The target is nickel superoxide dismutase from Desulfoluna, an enzyme that uses nickel to convert superoxide into oxygen and hydrogen peroxide. The sequence shown may be one domain of the protein.

Target sequence: MKRSFFGLFLAWAVLLSTPTAALAHCEIPCGIYNDEMRFEMILEHIKTIEKSMNAINDLSLADKGNTNQVVRWVSNKERHAEEIQEIATQYFLAQRVKIPKGTKGMKDYVESLKYIHQLVVFAMKAKQSTDIKHVKALQETTEAYRALYRKMTGH

The site combines two stretches. The first runs from N54 to V74, with helical residues on either side of a loop at A62, D63, K64 and G65; the second is a short segment at T130, D131 and I132. It offers an oily surface (I56, L61, V70, V71, V74) bordered by polar and charged groups (N57, D58, S60, D63, K64, D131).

The binder is a nanobody, and it serves as the first current lead. Both chains are numbered sequentially from the first residue shown.

Starting binder sequence: QVQLVESGGSLVQPGGSLRLSCAASGRTDSINVMGWFRQAPGKEREFVAAINVNSGKTNYADSAKGRFTLSRDNTKNTVYLQMNSLKPDDTAVYYCAARINIFGGLRLEDFDYWGQGTQVTVSS

Predicted starting complex, target first:
Amino acid sequence: MKRSFFGLFLAWAVLLSTPTAALAHCEIPCGIYNDEMRFEMILEHIKTIEKSMNAINDLSLADKGNTNQVVRWVSNKERHAEEIQEIATQYFLAQRVKIPKGTKGMKDYVESLKYIHQLVVFAMKAKQSTDIKHVKALQETTEAYRALYRKMTGH
Amino acid sequence: QVQLVESGGSLVQPGGSLRLSCAASGRTDSINVMGWFRQAPGKEREFVAAINVNSGKTNYADSAKGRFTLSRDNTKNTVYLQMNSLKPDDTAVYYCAARINIFGGLRLEDFDYWGQGTQVTVSS
């Protein structure tokens, strides 16, 4: 019995040694790392929305309804669309988009507001539909805003 | 409110081909499935084919498999039933149907809107 406790402690030590080293080697400013992480989170949410739409559309052609599975996929789709809206508003709009003090930067500011609003609207449309065109709209808007954001922040 | 208008029903010889069209109008953005049913004289209305308007994926009754192809246009508001190798048993009124309920199946009662029907007659 006492030797089994040694095996458990060694297993825990190995789990605790898993790769925090990647975070300790942040070679870019951590604010830029957090910004890029948010874009990757949005892209992952979009992939999950697409998977959910495909599952709903496949189930739509079963001989009899499958309410339980459809409800689960609809709930999953809407949750991930809401996460995009949360990132777009609470992170980017509220914290990262700064109001310019003059005319310098006004054009990029307005274009940022456009893309953020589009993310919110296209995510709403993805909640209301299983049409893959809304996934494409989200992907294109995310990449366009990411490109603008990198340009504005010098990266 | 959705309105469905079928067209293309005709008299054809056995072995012939025919293309039916169904155009949806009104509040079409809520439609998830469009399909075709048919009713021969003295028989009950039966399922022929259905398409998910968002994915283009299809389901066919056994009697239609390999002979019929259901497709949609770019607007997703019009569906086409291409019927090949027609047999006298395919003689029926063909009805277009649309389903809004995402939880429904492919049974008659699952479809919310219906066209007036178009006659297909296969006879020598």

All structures here, and all stated effects on binding, come from a structure prediction model; none has been tested in the laboratory. In the modelled starting complex, binder residues V33 (CDR1) and L106 (CDR3) cover target L61, while I102 and F103 (CDR3) lie against the valines. CDR2 supplies most of the polar contacts, through N52, N54, K57 and N59. R99 in CDR3 hydrogen-bonds to the backbone of target S60, and framework K76 pairs with target D131.

**Variant A50I/I102L/R107K**

The variant A50I/I102L/R107K ranks lower than the starting design in the predictions, so the lead is unchanged. In CDR2, I50 gains a firmer contact with target L61 than A50 had. In CDR3, L102 exchanges target V70 for S60, and K107 loses the light contact R107 made with D63 and K64. The modelled pose also shifts, and N54 loses its hydrogen bond to T130. An oily side chain moving from a valine to a serine is probably a poor trade, but the three substitutions cannot be separated.

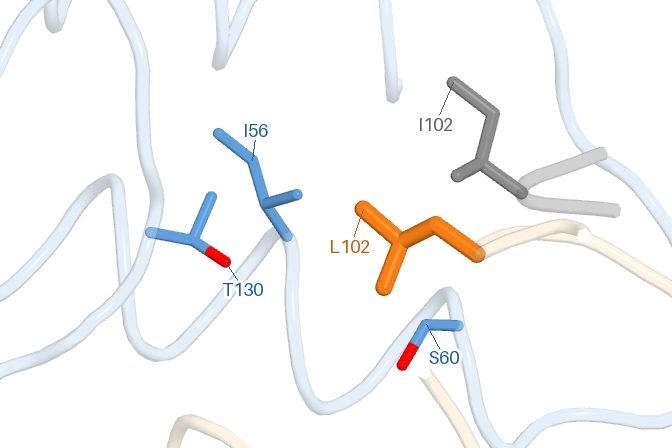
Close-up of I102L, with the old side chain in gray, the new one in orange, and target residues I56, S60 and T130 in blue. The close-ups each come from a single predicted structure, whose polar contacts are dashed; a bond that most other predictions lack is treated as absent in the text.

**Variant F103Y**

F103Y alone ranks about level with the current lead, which stays in place. Residue 103 sits in CDR3, where both the phenylalanine and the tyrosine lie against target T67, V70 and V71. The two side chains share an aromatic ring and differ by one hydroxyl, which presumably explains why so little changes.

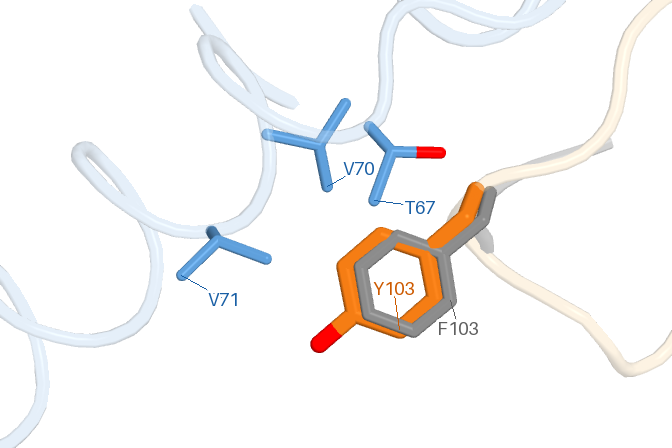
Close-up of F103Y beside target residues T67, V70 and V71.

**Variant N54D**

N54D, a single substitution in CDR2, is predicted to rank lower, and N54 is retained. The asparagine hydrogen-bonds to target T130 and rests against T130 and D131; the aspartate keeps no lasting contact with the target. I102, in CDR3, also loses its contact with V70. The likely reason is charge: D54 brings a second negative group towards D131.

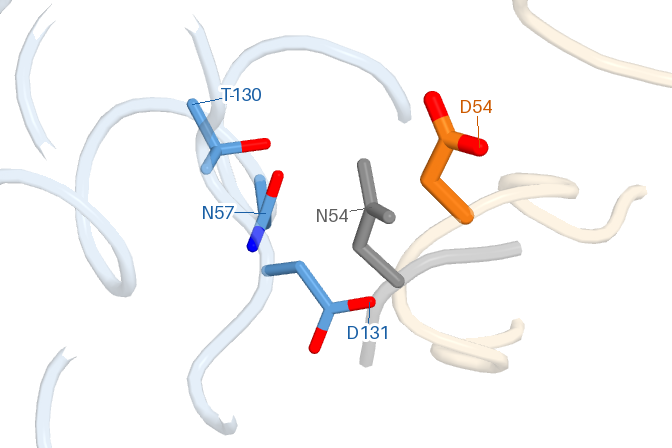
Close-up of N54D near target residues N57, T130 and D131.

**Variant V33D/T58V/F103Y**

V33D/T58V/F103Y ranks far lower by prediction, and the current lead stands. V33, in CDR1, covers target L61, and T58, in CDR2, grazes the same leucine. The model finds no placement it trusts for the variant, so there are no new contacts to read. A charged aspartate facing a leucine is a plausible cause, given that F103Y alone is nearly neutral, though T58V may also contribute.

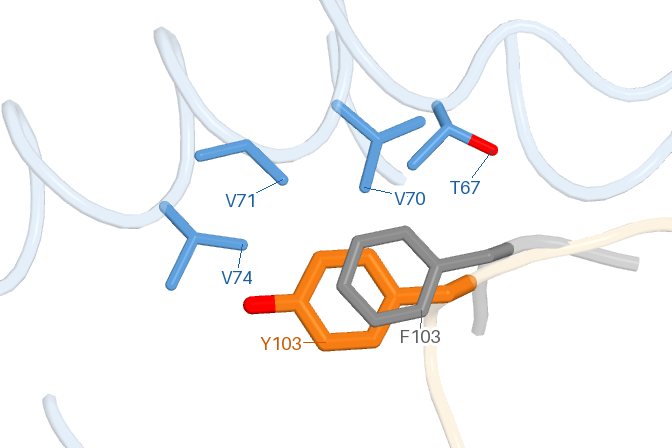
Close-up of F103Y with target residues T67, V70, V71 and V74.

**Variant F103L/G104T/R107W**

All three substitutions in F103L/G104T/R107W fall in CDR3, and the variant ranks far lower in the modelling, leaving the lead as it was. F103 covers target T67, V70 and V71, G104 lies close to S60 and G65, and R107 is near D63 and K64. With the substitutions, the predicted complex is too uncertain to interpret. Loss of the aromatic ring at 103 may matter, but the other two changes are equally open to blame.

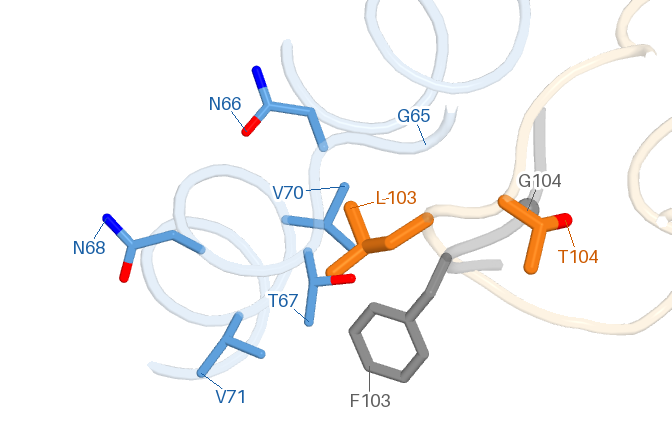
Close-up of F103L and G104T, the variant laid onto the earlier pose, with target residues G65, N66, T67, N68, V70 and V71.

**Variant R99M**

R99M stands alone and is predicted to rank far lower; R99 stays. This CDR3 arginine hydrogen-bonds through its side chain to the backbone of target S60. Methionine is similarly long but uncharged and cannot form that bond, which probably accounts for the loss. The model no longer settles on a reliable pose.

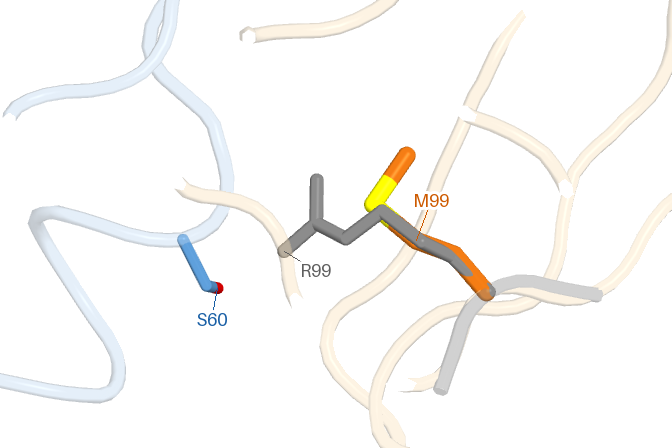
Close-up of R99M, the variant laid onto the earlier pose, with target residue S60.

**Variant A50L/S55Y/L106I**

A50L/S55Y/L106I ranks far lower in the predictions and is not carried forward. In the lead, A50 and S55 are small CDR2 residues close to target L61 and N57 respectively, while L106 in CDR3 covers L61 and A62 and its backbone bonds to that of D63. No dependable arrangement emerges for the variant. Two of the substitutions add bulk in CDR2, which may crowd the interface, but the combination does not show which one is responsible.

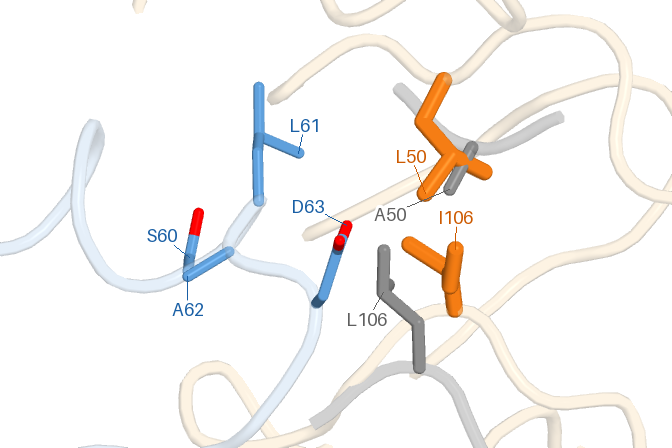
Close-up of L106I and A50L with target residues S60, L61, A62 and D63.

**Variant N52A**

N52A, another single substitution, ranks far lower by prediction, and N52 remains. This CDR2 asparagine hydrogen-bonds to target N57 and S60 and also touches L61. Alanine has no polar group with which to replace those bonds, the probable reason that the modelled complex loses its definition.

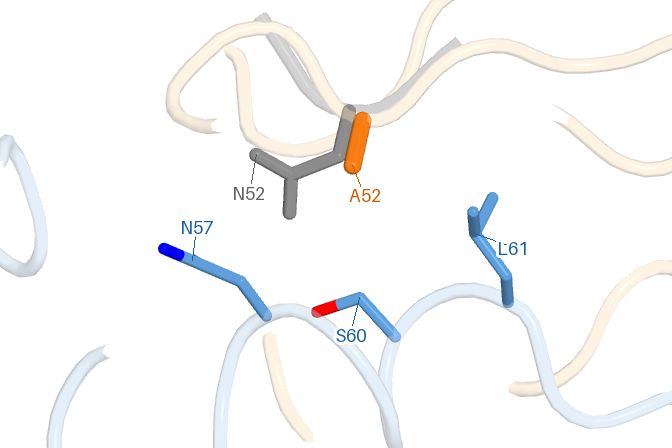
Close-up of N52A with target residues N57, S60 and L61.

**Variant G56D**

G56D ranks higher in the predictions and becomes the current lead. Residue 56 lies in CDR2, yet neither the glycine nor the aspartate makes a lasting contact with the target. The contacts therefore do not explain the gain.

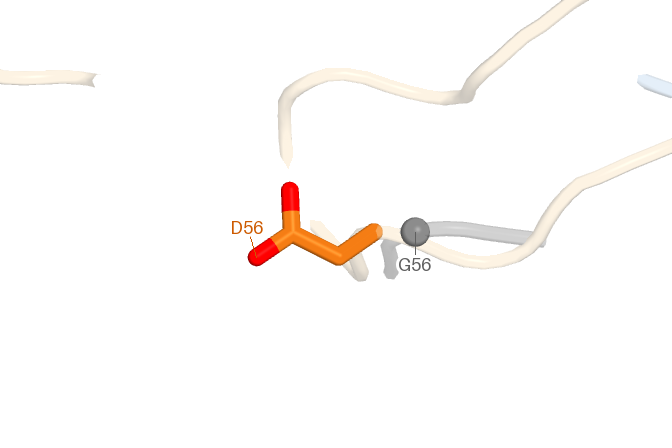
Close-up of G56D, with no target residue near enough to be drawn.

**Variant L106I**

L106I, now on its own and added to G56D, is predicted to rank higher and is carried forward. I106 still covers target L61, touches D63 in place of A62, and has backbone hydrogen bonds to both A62 and D63. Nearby, the F103 backbone bonds to that of N66, and R107 forms a salt bridge with D63. Leucine and isoleucine are equally oily and alike in size, so the gain more likely reflects a better-seated CDR3 than a new kind of chemistry.

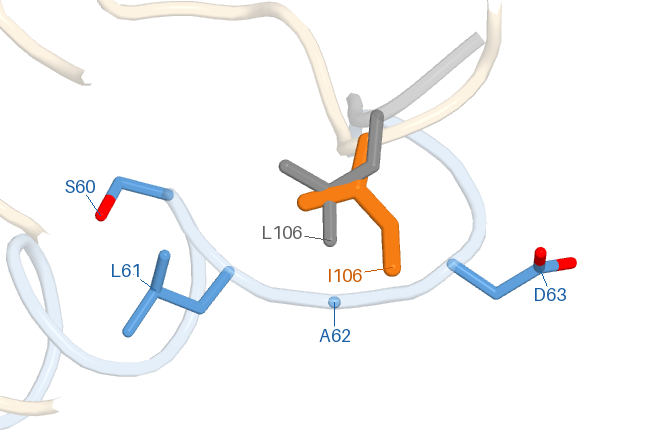
Close-up of L106I with target residues S60, L61, A62 and D63.

**Variant I51F/F103Y/G105Y**

I51F/F103Y/G105Y ranks far lower than the current lead in the modelling, so the lead does not change. F51, in CDR2, only grazes target L61, as I51 did. In CDR3, Y105 gains contacts with A62, K64 and G65 and a hydrogen bond to the backbone of N66, but Y103 leaves T67 and V71 for V74, and I102 loses V70. Placing a large ring where glycine was probably displaces its neighbours, though I51F cannot be excluded.

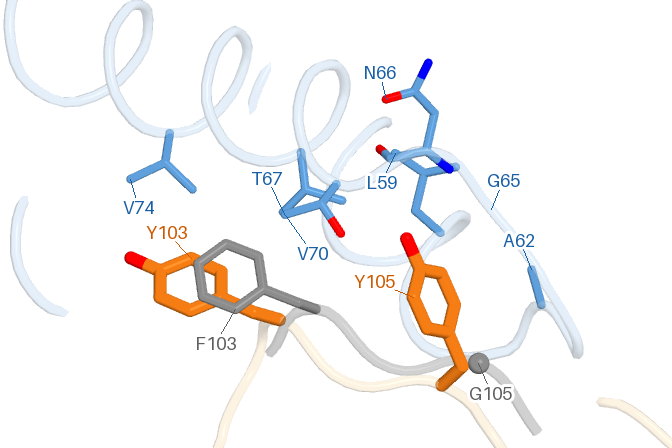
Close-up of G105Y and F103Y with target residues L59, A62, G65, N66, T67, V70 and V74.

**Variant N54G/N59S/G104A**

N54G/N59S/G104A is predicted to rank far lower, and the lead is kept. N54 loses its bond to target T130, its contact with D131 and a backbone bond to I132; G54 only brushes N57 and I132. The side chain of N59 bonds to the backbone of L61, whereas S59 merely touches that leucine. Loss of two polar CDR2 side chains is a reasonable explanation, with the share due to G104A unknown.

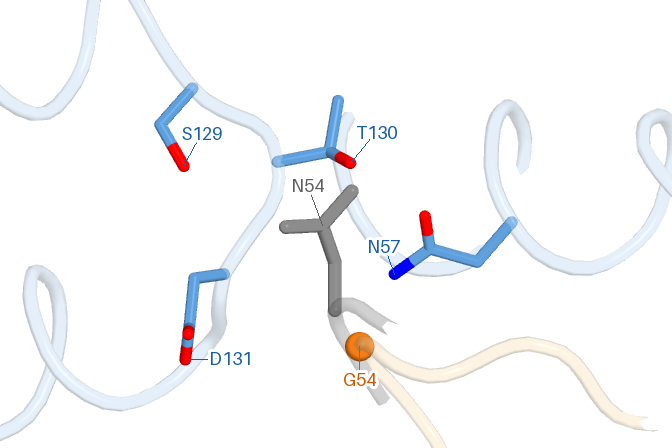
Close-up of N54G with target residues N57, S129, T130 and D131.

**Variant K57R/R99K/F103Y**

K57R/R99K/F103Y ranks higher by prediction and is the new current lead. R57, in CDR2, keeps the salt bridge to target D58 and adds contact with N54 of the target. K99 preserves the hydrogen bond to the backbone of S60, and Y103 stays against T67 and V70, although backbone bonds from 103 and 106 are lost. Positive charge is conserved at 57 and 99, which fits the result, but no single substitution can claim the gain.

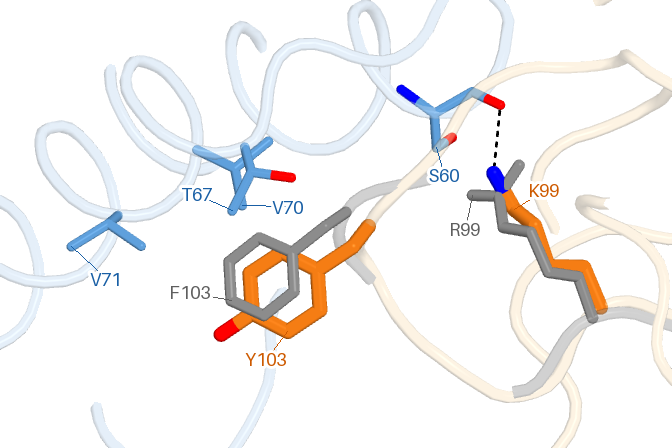
Close-up of F103Y and R99K with target residues S60, T67, V70 and V71.

**Variant M34I/I100V/L108E**

M34I/I100V/L108E ranks about level with the current lead and is not adopted. None of the three positions, one in CDR1 and two in CDR3, has a lasting target contact before or after substitution, which is consistent with the small effect.

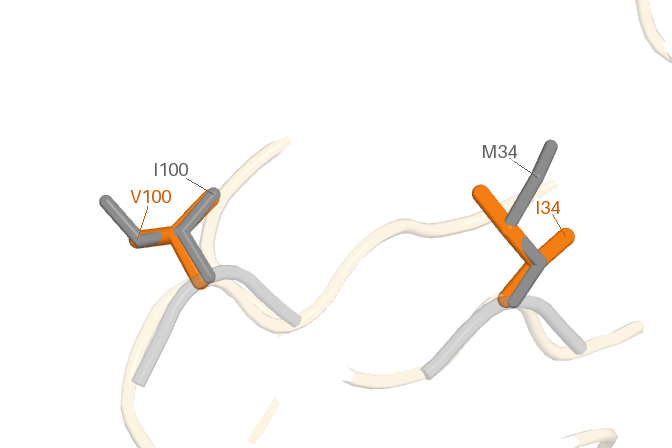
Close-up of M34I and I100V, with no target residue near enough to be drawn.

**Variant N32I/V53L/N101S**

N32I/V53L/N101S is predicted to rank higher and replaces the current lead. N32, in CDR1, only brushes target S60, and I32 does not reach the target; V53 in CDR2 and N101 in CDR3 have no lasting contact in either form. V33 even loses its contact with S60, and R107 its salt bridge with D63. The contacts leave the gain unexplained.

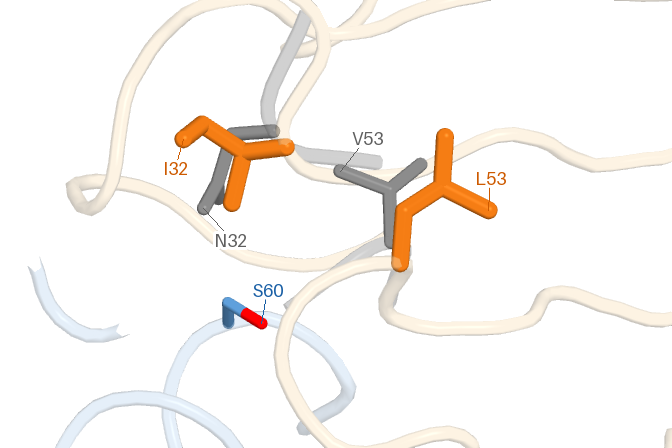
Close-up of N32I and V53L with target residue S60.

**What the site favors**

This last lead is the best design overall, and it is predicted to rank far higher than the starting one. It carries N32I, V53L, G56D, K57R, R99K, N101S, F103Y and L106I.

Final binder sequence: QVQLVESGGSLVQPGGSLRLSCAASGRTDSIIVMGWFRQAPGKEREFVAAINLNSDRTNYADSAKGRFTLSRDNTKNTVYLQMNSLKPDDTAVYYCAAKISIYGGIRLEDFDYWGQGTQVTVSS

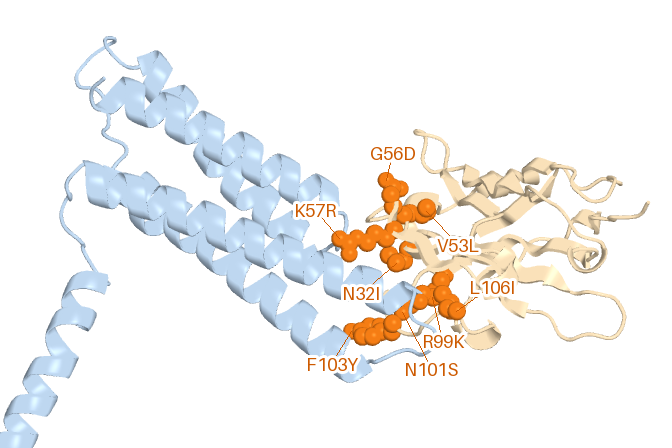
The whole final complex, with the target in pale blue, the binder in pale orange, and side chains that differ from the start as orange spheres.

The predictions favor a polar CDR2 set against an oily CDR3. The clearest evidence comes from single substitutions. Position 52 needs asparagine's hydrogen bonds to target N57 and S60. Position 54 favors a neutral, polar asparagine beside T130 and D131, and a negative charge there is best avoided. Position 99 needs a long side chain that can hydrogen-bond to the S60 backbone: arginine and lysine both do so, methionine does not. At 106, isoleucine suits L61 better than leucine.

Other lessons are less certain, because the edits came together. A positive residue at 57 suits D58, and asparagine at 59 seems worth keeping for its bond to the L61 backbone. An aromatic ring at 103 appears to suit T67 and V70, with phenylalanine and tyrosine nearly interchangeable. An oily residue at 33 matches L61, where a charge looks risky. Added bulk at 50, 55 or 105 appears only in variants that rank lower, so it calls for caution. Finally, G56D and N32I/V53L/N101S rank higher without new target contacts, a reminder that the visible interface does not account for every predicted gain.